# Nanobody variants against a DUF4180 domain-containing protein

The target is a DUF4180 domain-containing protein.

Target sequence: MPDVVRTRHGATVLMCAEDGPPITDEQSAVDLIGTLWGQDVRWLVLPVARLSEDFLVLRTRVAGAVVQKFQQYGFAVAVVGDITEQVAASTALRDFVYESNRGRQLWFVADEAELDARLSAAA

Starting nanobody, numbered sequentially rather than by an antibody scheme: QLQLVESGGGLVQAGGSMRLSCAASGSLDNAMMGWHRQAPGKQRELVAAILEEYGFYDDSVKGRFTISRDNTKNTVYLQMNSLKVEDTAVYYCARLEFLEGGKTYWGQGTQVTVSS

This is the structural model for those sequences.
Amino acid sequence: MPDVVRTRHGATVLMCAEDGPPITDEQSAVDLIGTLWGQDVRWLVLPVARLSEDFLVLRTRVAGAVVQKFQQYGFAVAVVGDITEQVAASTALRDFVYESNRGRQLWFVADEAELDARLSAAA
Amino acid sequence: QLQLVESGGGLVQAGGSMRLSCAASGSLDNAMMGWHRQAPGKQRELVAAILEEYGFYDDSVKGRFTISRDNTKNTVYLQMNSLKVEDTAVYYCARLEFLEGGKTYWGQGTQVTVSS
Repeated sequence: MPDVVRTRHGATVLMCAEDGPPITDEQSAVDLIGTLWGQDVRWLVLPVARLSEDFLVLRTRVAGAVVQKFQQYGFAVAVVGDITEQVAASTALRDFVYESNRGRQLWFVADEAELDARLSAAA
Repeated sequence: QLQLVESGGGLVQAGGSMRLSCAASGSLDNAMMGWHRQAPGKQRELVAAILEEYGFYDDSVKGRFTISRDNTKNTVYLQMNSLKVEDTAVYYCARLEFLEGGKTYWGQGTQVTVSS
């Protein structure tokens, strides 16, 4: 399934497919950005399945490296999917998700309905 | 005002090599640089792009062309090896600005002609 550029609530977003190349490090983040030539994308919407398991393990620094790379090029990130078990298992991840969701650069949302609610409120 | 100036084009025999240069009037930081080409009667197509040290290539040139950059000279290069007649085109340098809504700036183009 290809990744798809969409307009949602006045924002141009890249809806990433679950079965695309995994986002595991800075190089894979740059590889995704390189596919966006000529497109006015603000938000990268990444299903949890597209991310390595290490992304949600904060001490690996994968999330920090990947997100910082996207932010360098002006992209915000929304992670879509159920991370209840990971959050229950890690106080550090729970706190990180809470603080991230209070900002406008990185969101963790359960589904596309929650994504749309946040995009609409941010408009 | 950002300007992109290509150089290095010309006539070359098939199997030969050529290096294109693109001098930018400003910093290459945080931009994706690229080379597009347009053959007569065809649409302009992306040939190669570079973001940081990572090059991205159209399948038709992979293994034959190498894109690189020199940030101290604000210059992007396209090394073209094993040239084929079908590589004949006007080659355009381009700069994509992520932070300005994805605006693309174009050079004037340089002709590359590959003879058999």

All structures and changes in binding described here come from computation, not from measurement.

## CDR3 and CDR1 around target Trp37

Ala94→Leu, in the binder's CDR3, gives a large predicted loss. The alanine's methyl group rests against target Trp37, and with leucine the complex cannot be modelled reliably. There may be too little room for a bigger side chain beside the indole ring. The starting nanobody remains the working design.

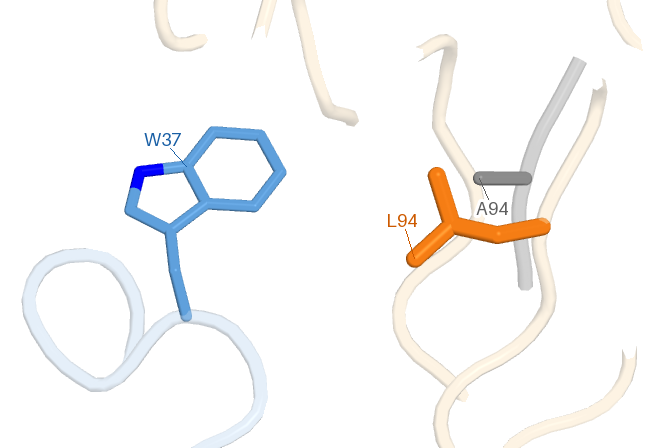
Ala94→Leu beside target Trp37, with the old side chain in gray, the new one in orange and the target in blue. The close-ups each come from a single predicted structure, whose polar contacts are dashed; the discussion ignores those that don't recur across predictions.

Leu96→Gly, also in CDR3, is predicted to be beneficial. Leucine lies against target Trp37, whereas glycine hardly reaches it, but binder Thr104 now forms a hydrogen bond to that tryptophan. Removing the leucine may let the loop settle around the ring in a better arrangement. This mutant becomes the working design.

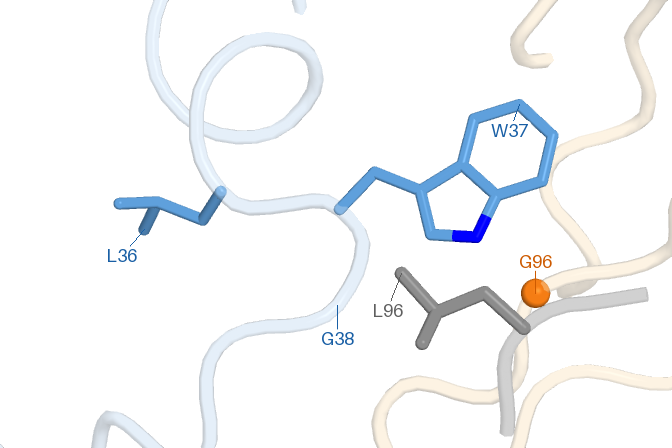
Leu96→Gly with target Leu36, Trp37 and Gly38.

With Met32→Phe in CDR1, predicted affinity decreases sharply. Phenylalanine keeps the methionine's contacts with target Gly34 and Trp37 and adds Ile33, while the hydrogen bond to target Gln72 passes from binder Asn30 to Glu52. These contacts do not readily explain the loss, though a rigid ring may fit less well than a chain that can bend. Met32 stays.

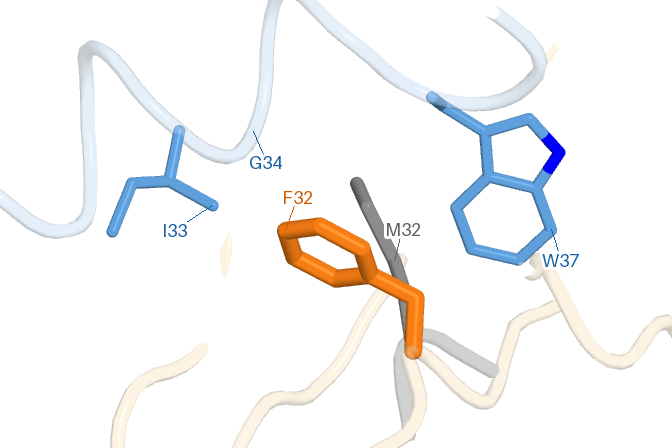
Met32→Phe with target Ile33, Gly34 and Trp37.

## CDR2 against the target helices

The substitution Leu51→Trp is predicted to be strongly deleterious. In the working design, the leucine sits on a hydrophobic patch formed by target Val30, Ile33 and Tyr73. The mutant has no dependable binding pose, so its contacts are unknown, but tryptophan is plausibly too bulky for this spot. It is not carried forward.

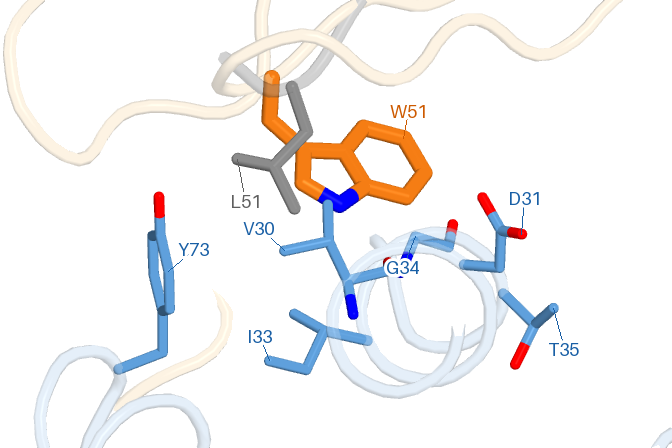
Leu51→Trp, superimposed on the working design's pose, with target residues including Val30, Ile33 and Tyr73.

Predicted affinity is lower with Phe56→Leu. The phenyl ring lies over target Asp31 and Gly34, which leucine only grazes. Glycine leaves the helix backbone exposed, and a broad, flat ring probably covers that surface better than a shorter, branched side chain. The working design keeps Phe56.

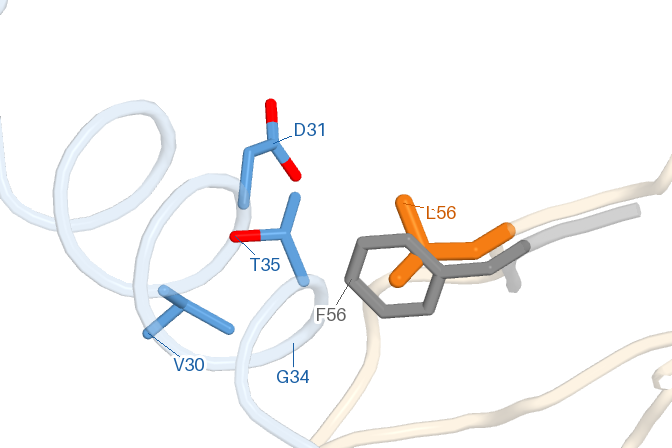
Phe56→Leu with target Val30, Asp31, Gly34 and Thr35.

Tyr54→Leu brings a large predicted loss. Tyrosine touches target Gln27 and Val30, while leucine touches Glu26 and Val30. Its neighbours in the binder rearrange too: the Gly55 backbone hydrogen-bonds to target Gln27, Phe56 reaches target Thr35, and Glu52 gains a hydrogen bond to target Gln72 but stops packing against Tyr73. The new contacts may reflect a less favorable seating of the loop, and the mutant is set aside.

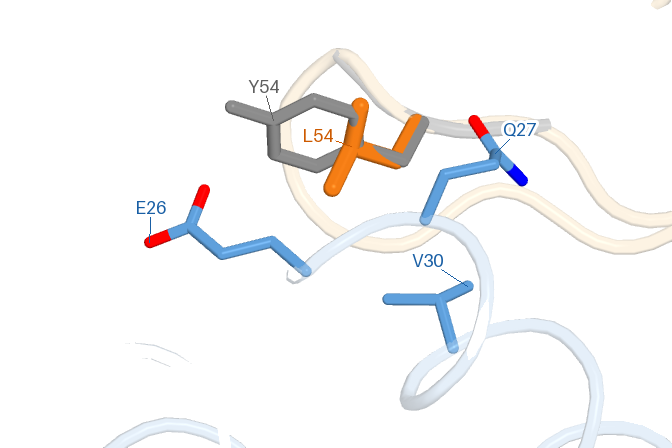
Tyr54→Leu, with the earlier binder superimposed on the mutant's pose, near target Glu26, Gln27 and Val30.

For Leu51→Ala, predicted affinity is much lower. Alanine still meets target Val30 and Tyr73 but no longer reaches Ile33, and binder Glu52 loses both its hydrogen bond and its packing with target Tyr73. New contacts from binder Met32, Glu52 and Tyr54 to target Ile33, Gln72 and Glu26, respectively, do not compensate. Together with the tryptophan result, this suggests that the patch needs a medium-sized hydrophobic group. Leu51 is retained.

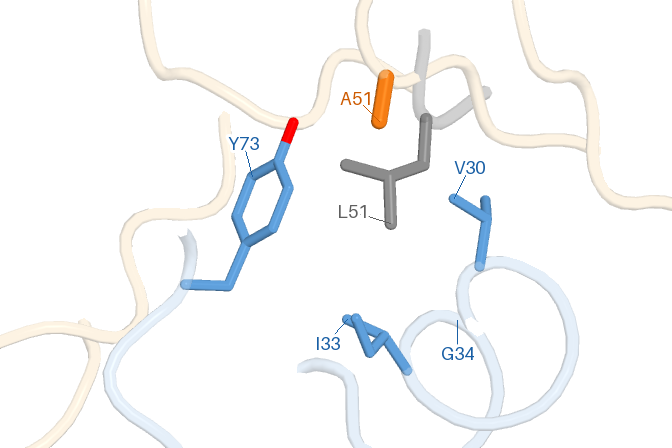
Leu51→Ala with target Val30, Ile33, Gly34 and Tyr73.

Tyr54→Thr yields a predicted gain. The ring's packing against target Gln27 and Val30 gives way to a hydrogen bond between threonine and Gln27. Since leucine did poorly here, shrinking the side chain is unlikely to be the whole reason; a short polar group seems to suit the glutamine's amide. Thr54 joins Gly96 in the working design.

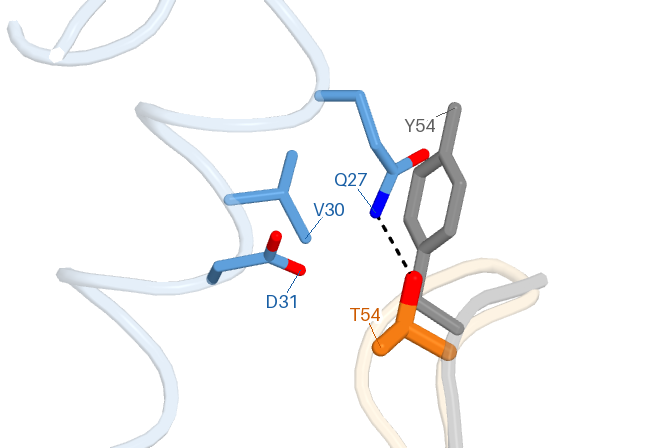
Tyr54→Thr with target Gln27, Val30 and Asp31.

The Phe56→Tyr substitution is predicted to be harmful. Tyrosine hydrogen-bonds to target Asp31, but the snug contact that phenylalanine makes with Asp31 and Gly34 disappears. A bond to a carboxylate that water can already satisfy may be poor payment for that packing, and Phe56 stays.

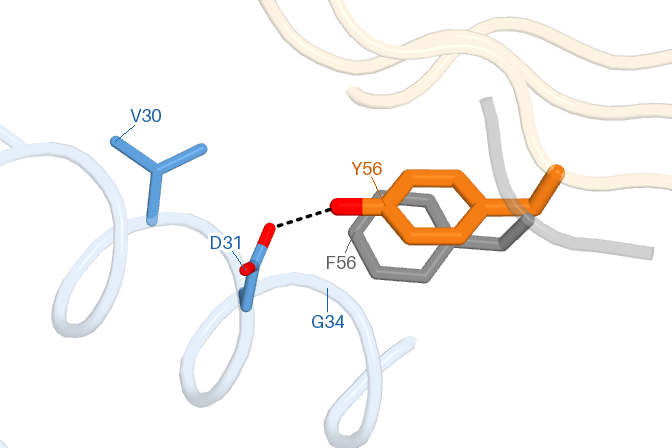
Phe56→Tyr with target Val30, Asp31 and Gly34.

With Glu52→Gln, predicted affinity decreases greatly. Glutamate forms a salt bridge with target Lys69 and both hydrogen-bonds to and leans against target Tyr73. Glutamine, similar in shape but uncharged, makes only glancing contact with target Val30, Lys69 and Tyr73. The negative charge probably holds the side chain in place. The working design is unchanged.

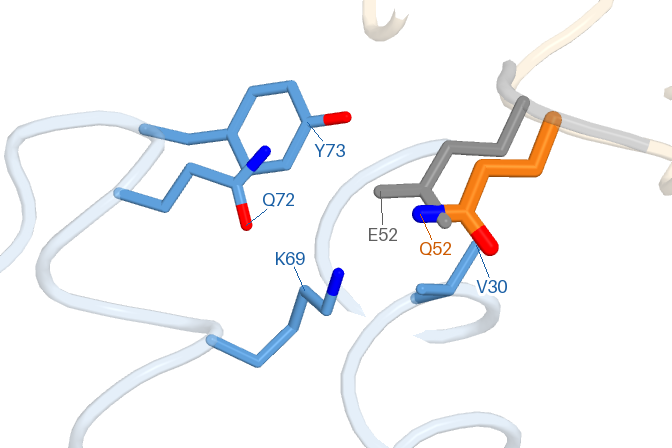
Glu52→Gln with target Val30, Lys69, Gln72 and Tyr73.

Glu52→Asp is predicted to be very harmful as well. Aspartate preserves the salt bridge to target Lys69 but, being one methylene shorter, loses the hydrogen bond and packing with target Tyr73. Charge alone therefore appears insufficient, and the position seems to need glutamate's reach too. Glu52 is kept.

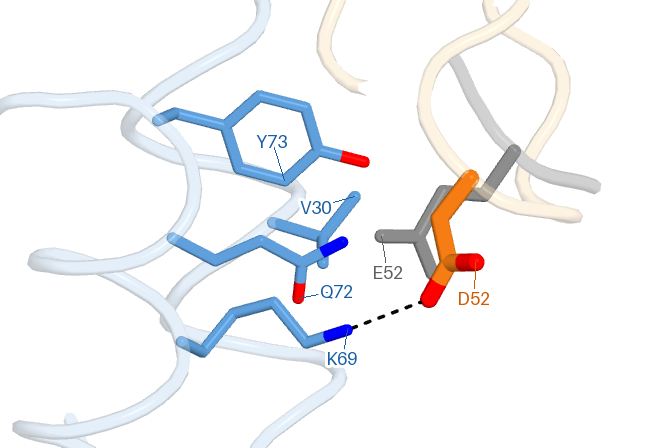
Glu52→Asp with target Val30, Lys69, Gln72 and Tyr73.

## The surface from target Ile33 to Gly38

Met32→His, in CDR1, results in a predicted loss. Histidine maintains contact with target Gly34 and Trp37 and adds a hydrogen bond to the Gly34 backbone. Binder Asn30 and Leu51 gain some packing, but Phe98 loses touch with target Leu36, and the hydrogen bond to target Trp37 shifts from binder Thr104 to framework His36. As with phenylalanine, a ring here may disturb its surroundings. Methionine remains.

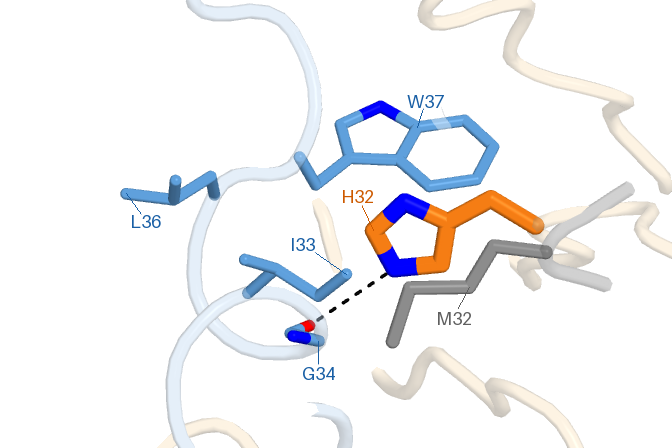
Met32→His with target Ile33, Gly34, Leu36 and Trp37.

In CDR3, Phe98→Tyr is predicted to be highly deleterious. Both rings nestle among target Ile33, Leu36, Tyr73 and Phe75, and tyrosine adds a hydrogen bond to the Ile33 backbone, so the contacts alone do not account for the result. One possibility is that stripping water from the hydroxyl and fitting it into this hydrophobic site costs more than the bond returns. Phe98 is retained.

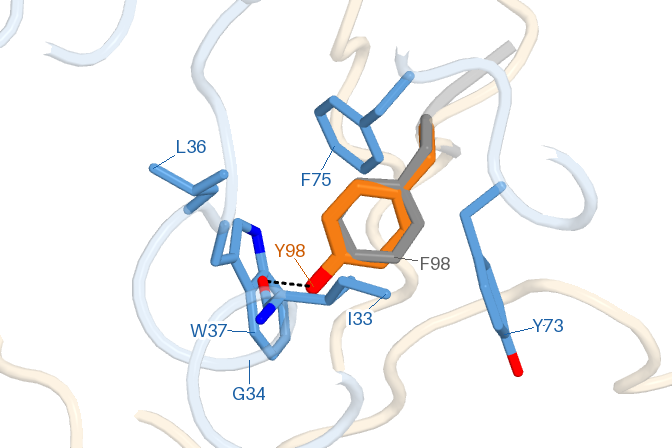
Phe98→Tyr with target residues including Ile33, Leu36, Tyr73 and Phe75.

Phe56→Leu, now made in the working design that carries Thr54, again gives a predicted loss. Leucine rests on target Gly34 but gives up Asp31, and binder Leu46 loses contact with target Trp37. Added packing of binder Asn30 against target Tyr73, and of binder Glu52 against target Val30, does not offset this. The preference for phenylalanine holds with either residue at position 54, and Phe56 stays.

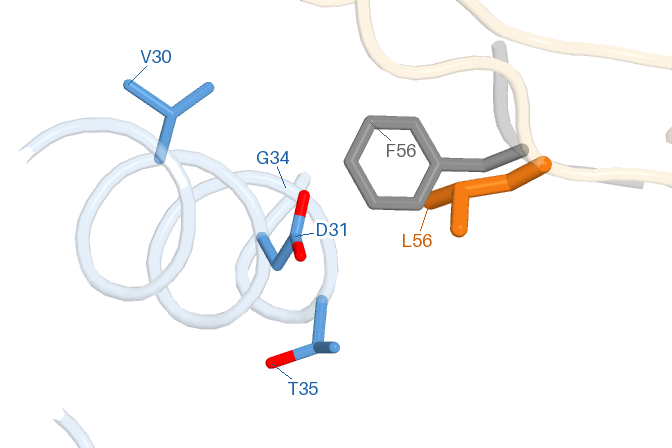
Phe56→Leu in the Thr54 background, with target Val30, Asp31, Gly34 and Thr35.

With Gly96→Asn in CDR3, predicted affinity increases greatly. Where glycine scarcely touches target Trp37, asparagine lies against the ring and hydrogen-bonds to the backbone of target Gly38. Binder Glu52 also gains packing against target Lys69. The small amide probably fills the space beside the tryptophan while offering a polar partner to the target loop. This mutant becomes the working design.

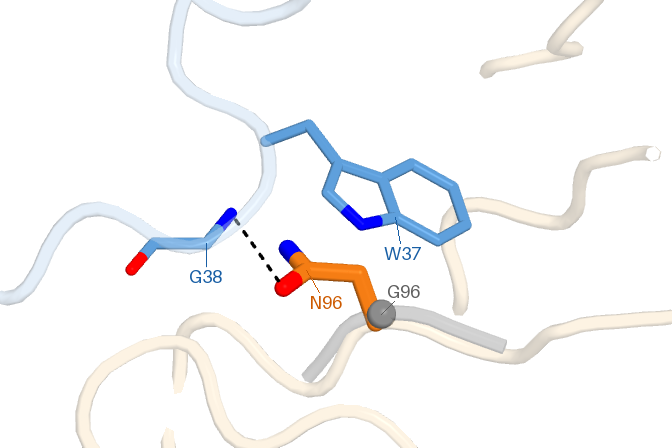
Gly96→Asn with target Trp37 and Gly38.

Asn96→Leu, which restores the starting residue, is predicted to be deleterious. Leucine still touches target Trp37, but its side chain cannot hydrogen-bond to Gly38. Elsewhere in CDR3, Phe98 parts from target Leu36, Leu99 parts from target Tyr73, and Thr104 loses its hydrogen bond to target Trp37. That bond is also absent in the starting nanobody, which supports the idea that leucine here unsettles the loop. Asn96 is kept.

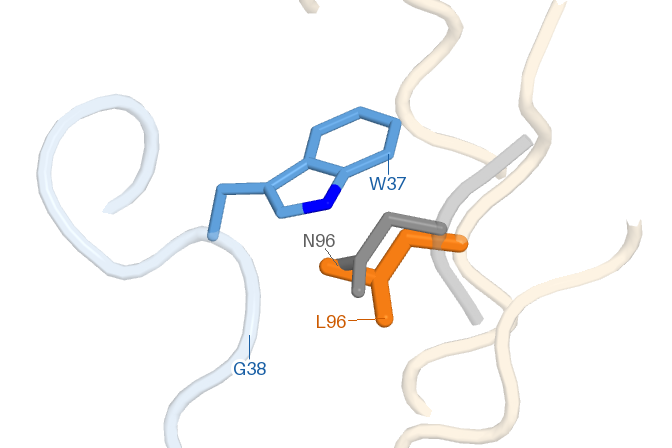
Asn96→Leu with target Trp37 and Gly38.

## CDR1 beside target Gln72 and Gly34

Asn30→Gly is predicted to be neutral. The asparagine's hydrogen bond to target Gln72 is lost, and glycine only brushes target Tyr73. That bond apparently contributes little, perhaps because water serves both amides about as well. With no advantage to the substitution, the working design keeps Asn30.

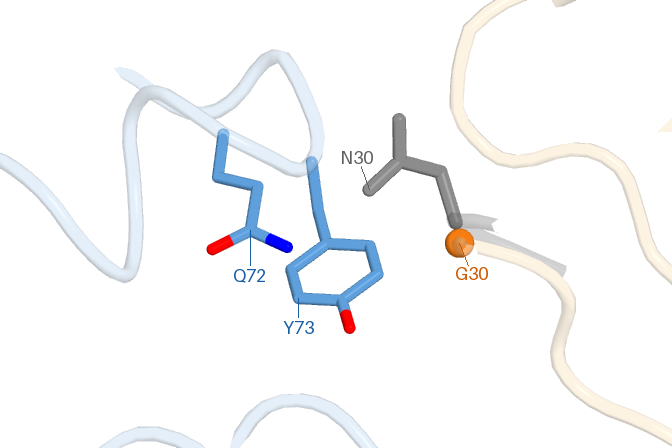
Asn30→Gly with target Gln72 and Tyr73.

Met32→Gln leaves predicted affinity essentially unchanged. Glutamine keeps the contact with target Trp37 and replaces packing against Gly34 with a hydrogen bond to its backbone, while binder Leu51 picks up contact with that glycine. Histidine bonds to the same backbone yet fares worse than methionine, so a flexible chain seems to matter more here than polarity. Met32 stays.

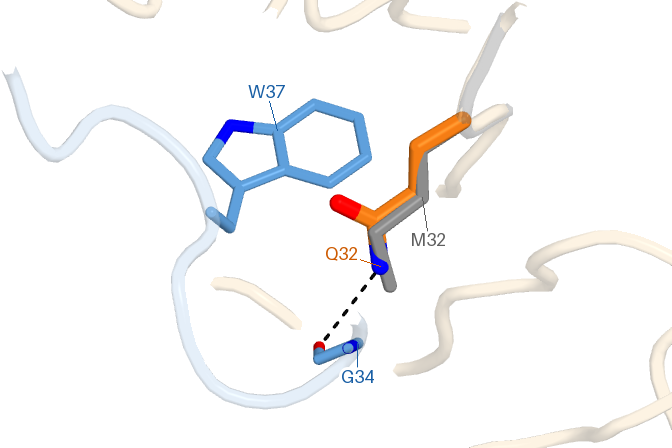
Met32→Gln with target Gly34 and Trp37.

## The whole interface

The best design overall carries Tyr54→Thr and Leu96→Asn, the latter reached by way of glycine. Its predicted affinity is much higher than that of the starting nanobody, and its interface is modelled with confidence.

Final sequence: QLQLVESGGGLVQAGGSMRLSCAASGSLDNAMMGWHRQAPGKQRELVAAILEETGFYDDSVKGRFTISRDNTKNTVYLQMNSLKVEDTAVYYCARNEFLEGGKTYWGQGTQVTVSS

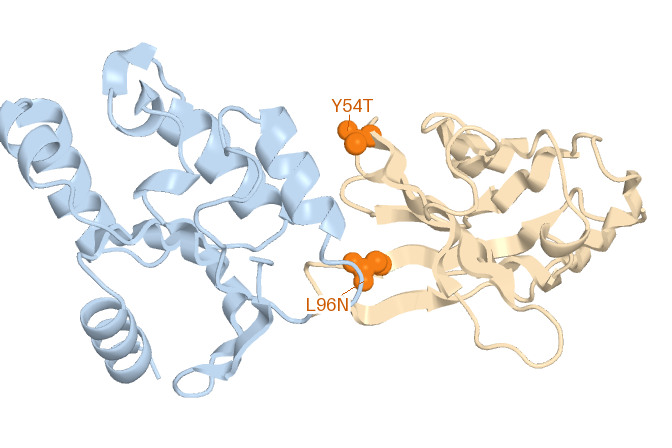
The final complex, with the target in pale blue, the binder in pale orange and the substituted side chains Thr54 and Asn96 as orange spheres.

The predictions favor a binder that surrounds target Trp37 without crowding it, using Met32, His36, Ala49, Ala94, Asn96 and Thr104. Among the residues tried, they prefer a small alanine at binder position 94 and a flexible methionine or glutamine at 32. At 96 they prefer asparagine, which both touches the ring and bonds to the target Gly38 backbone.

On the neighbouring surface, they favor closely fitted nonpolar side chains: binder Leu51 on target Val30, Ile33 and Tyr73; binder Phe56 over target Asp31 and Gly34; and binder Phe98 among target Ile33, Leu36, Tyr73 and Phe75. Binder position 52 does best with glutamate, which has the charge for target Lys69 and the length for target Tyr73. Position 54 does best with a short, polar threonine facing target Gln27, whereas binder Asn30 can lose its side chain at no evident cost.

The predictions argue against extra bulk at binder position 94, rings at 32, a much larger or smaller residue at 51, a neutral or shorter one at 52, and leucine at 54, 56 or 96. They also caution against valuing a hydrogen bond for its own sake: tyrosine at 56 or 98 adds one, yet predicted affinity is lower than with phenylalanine.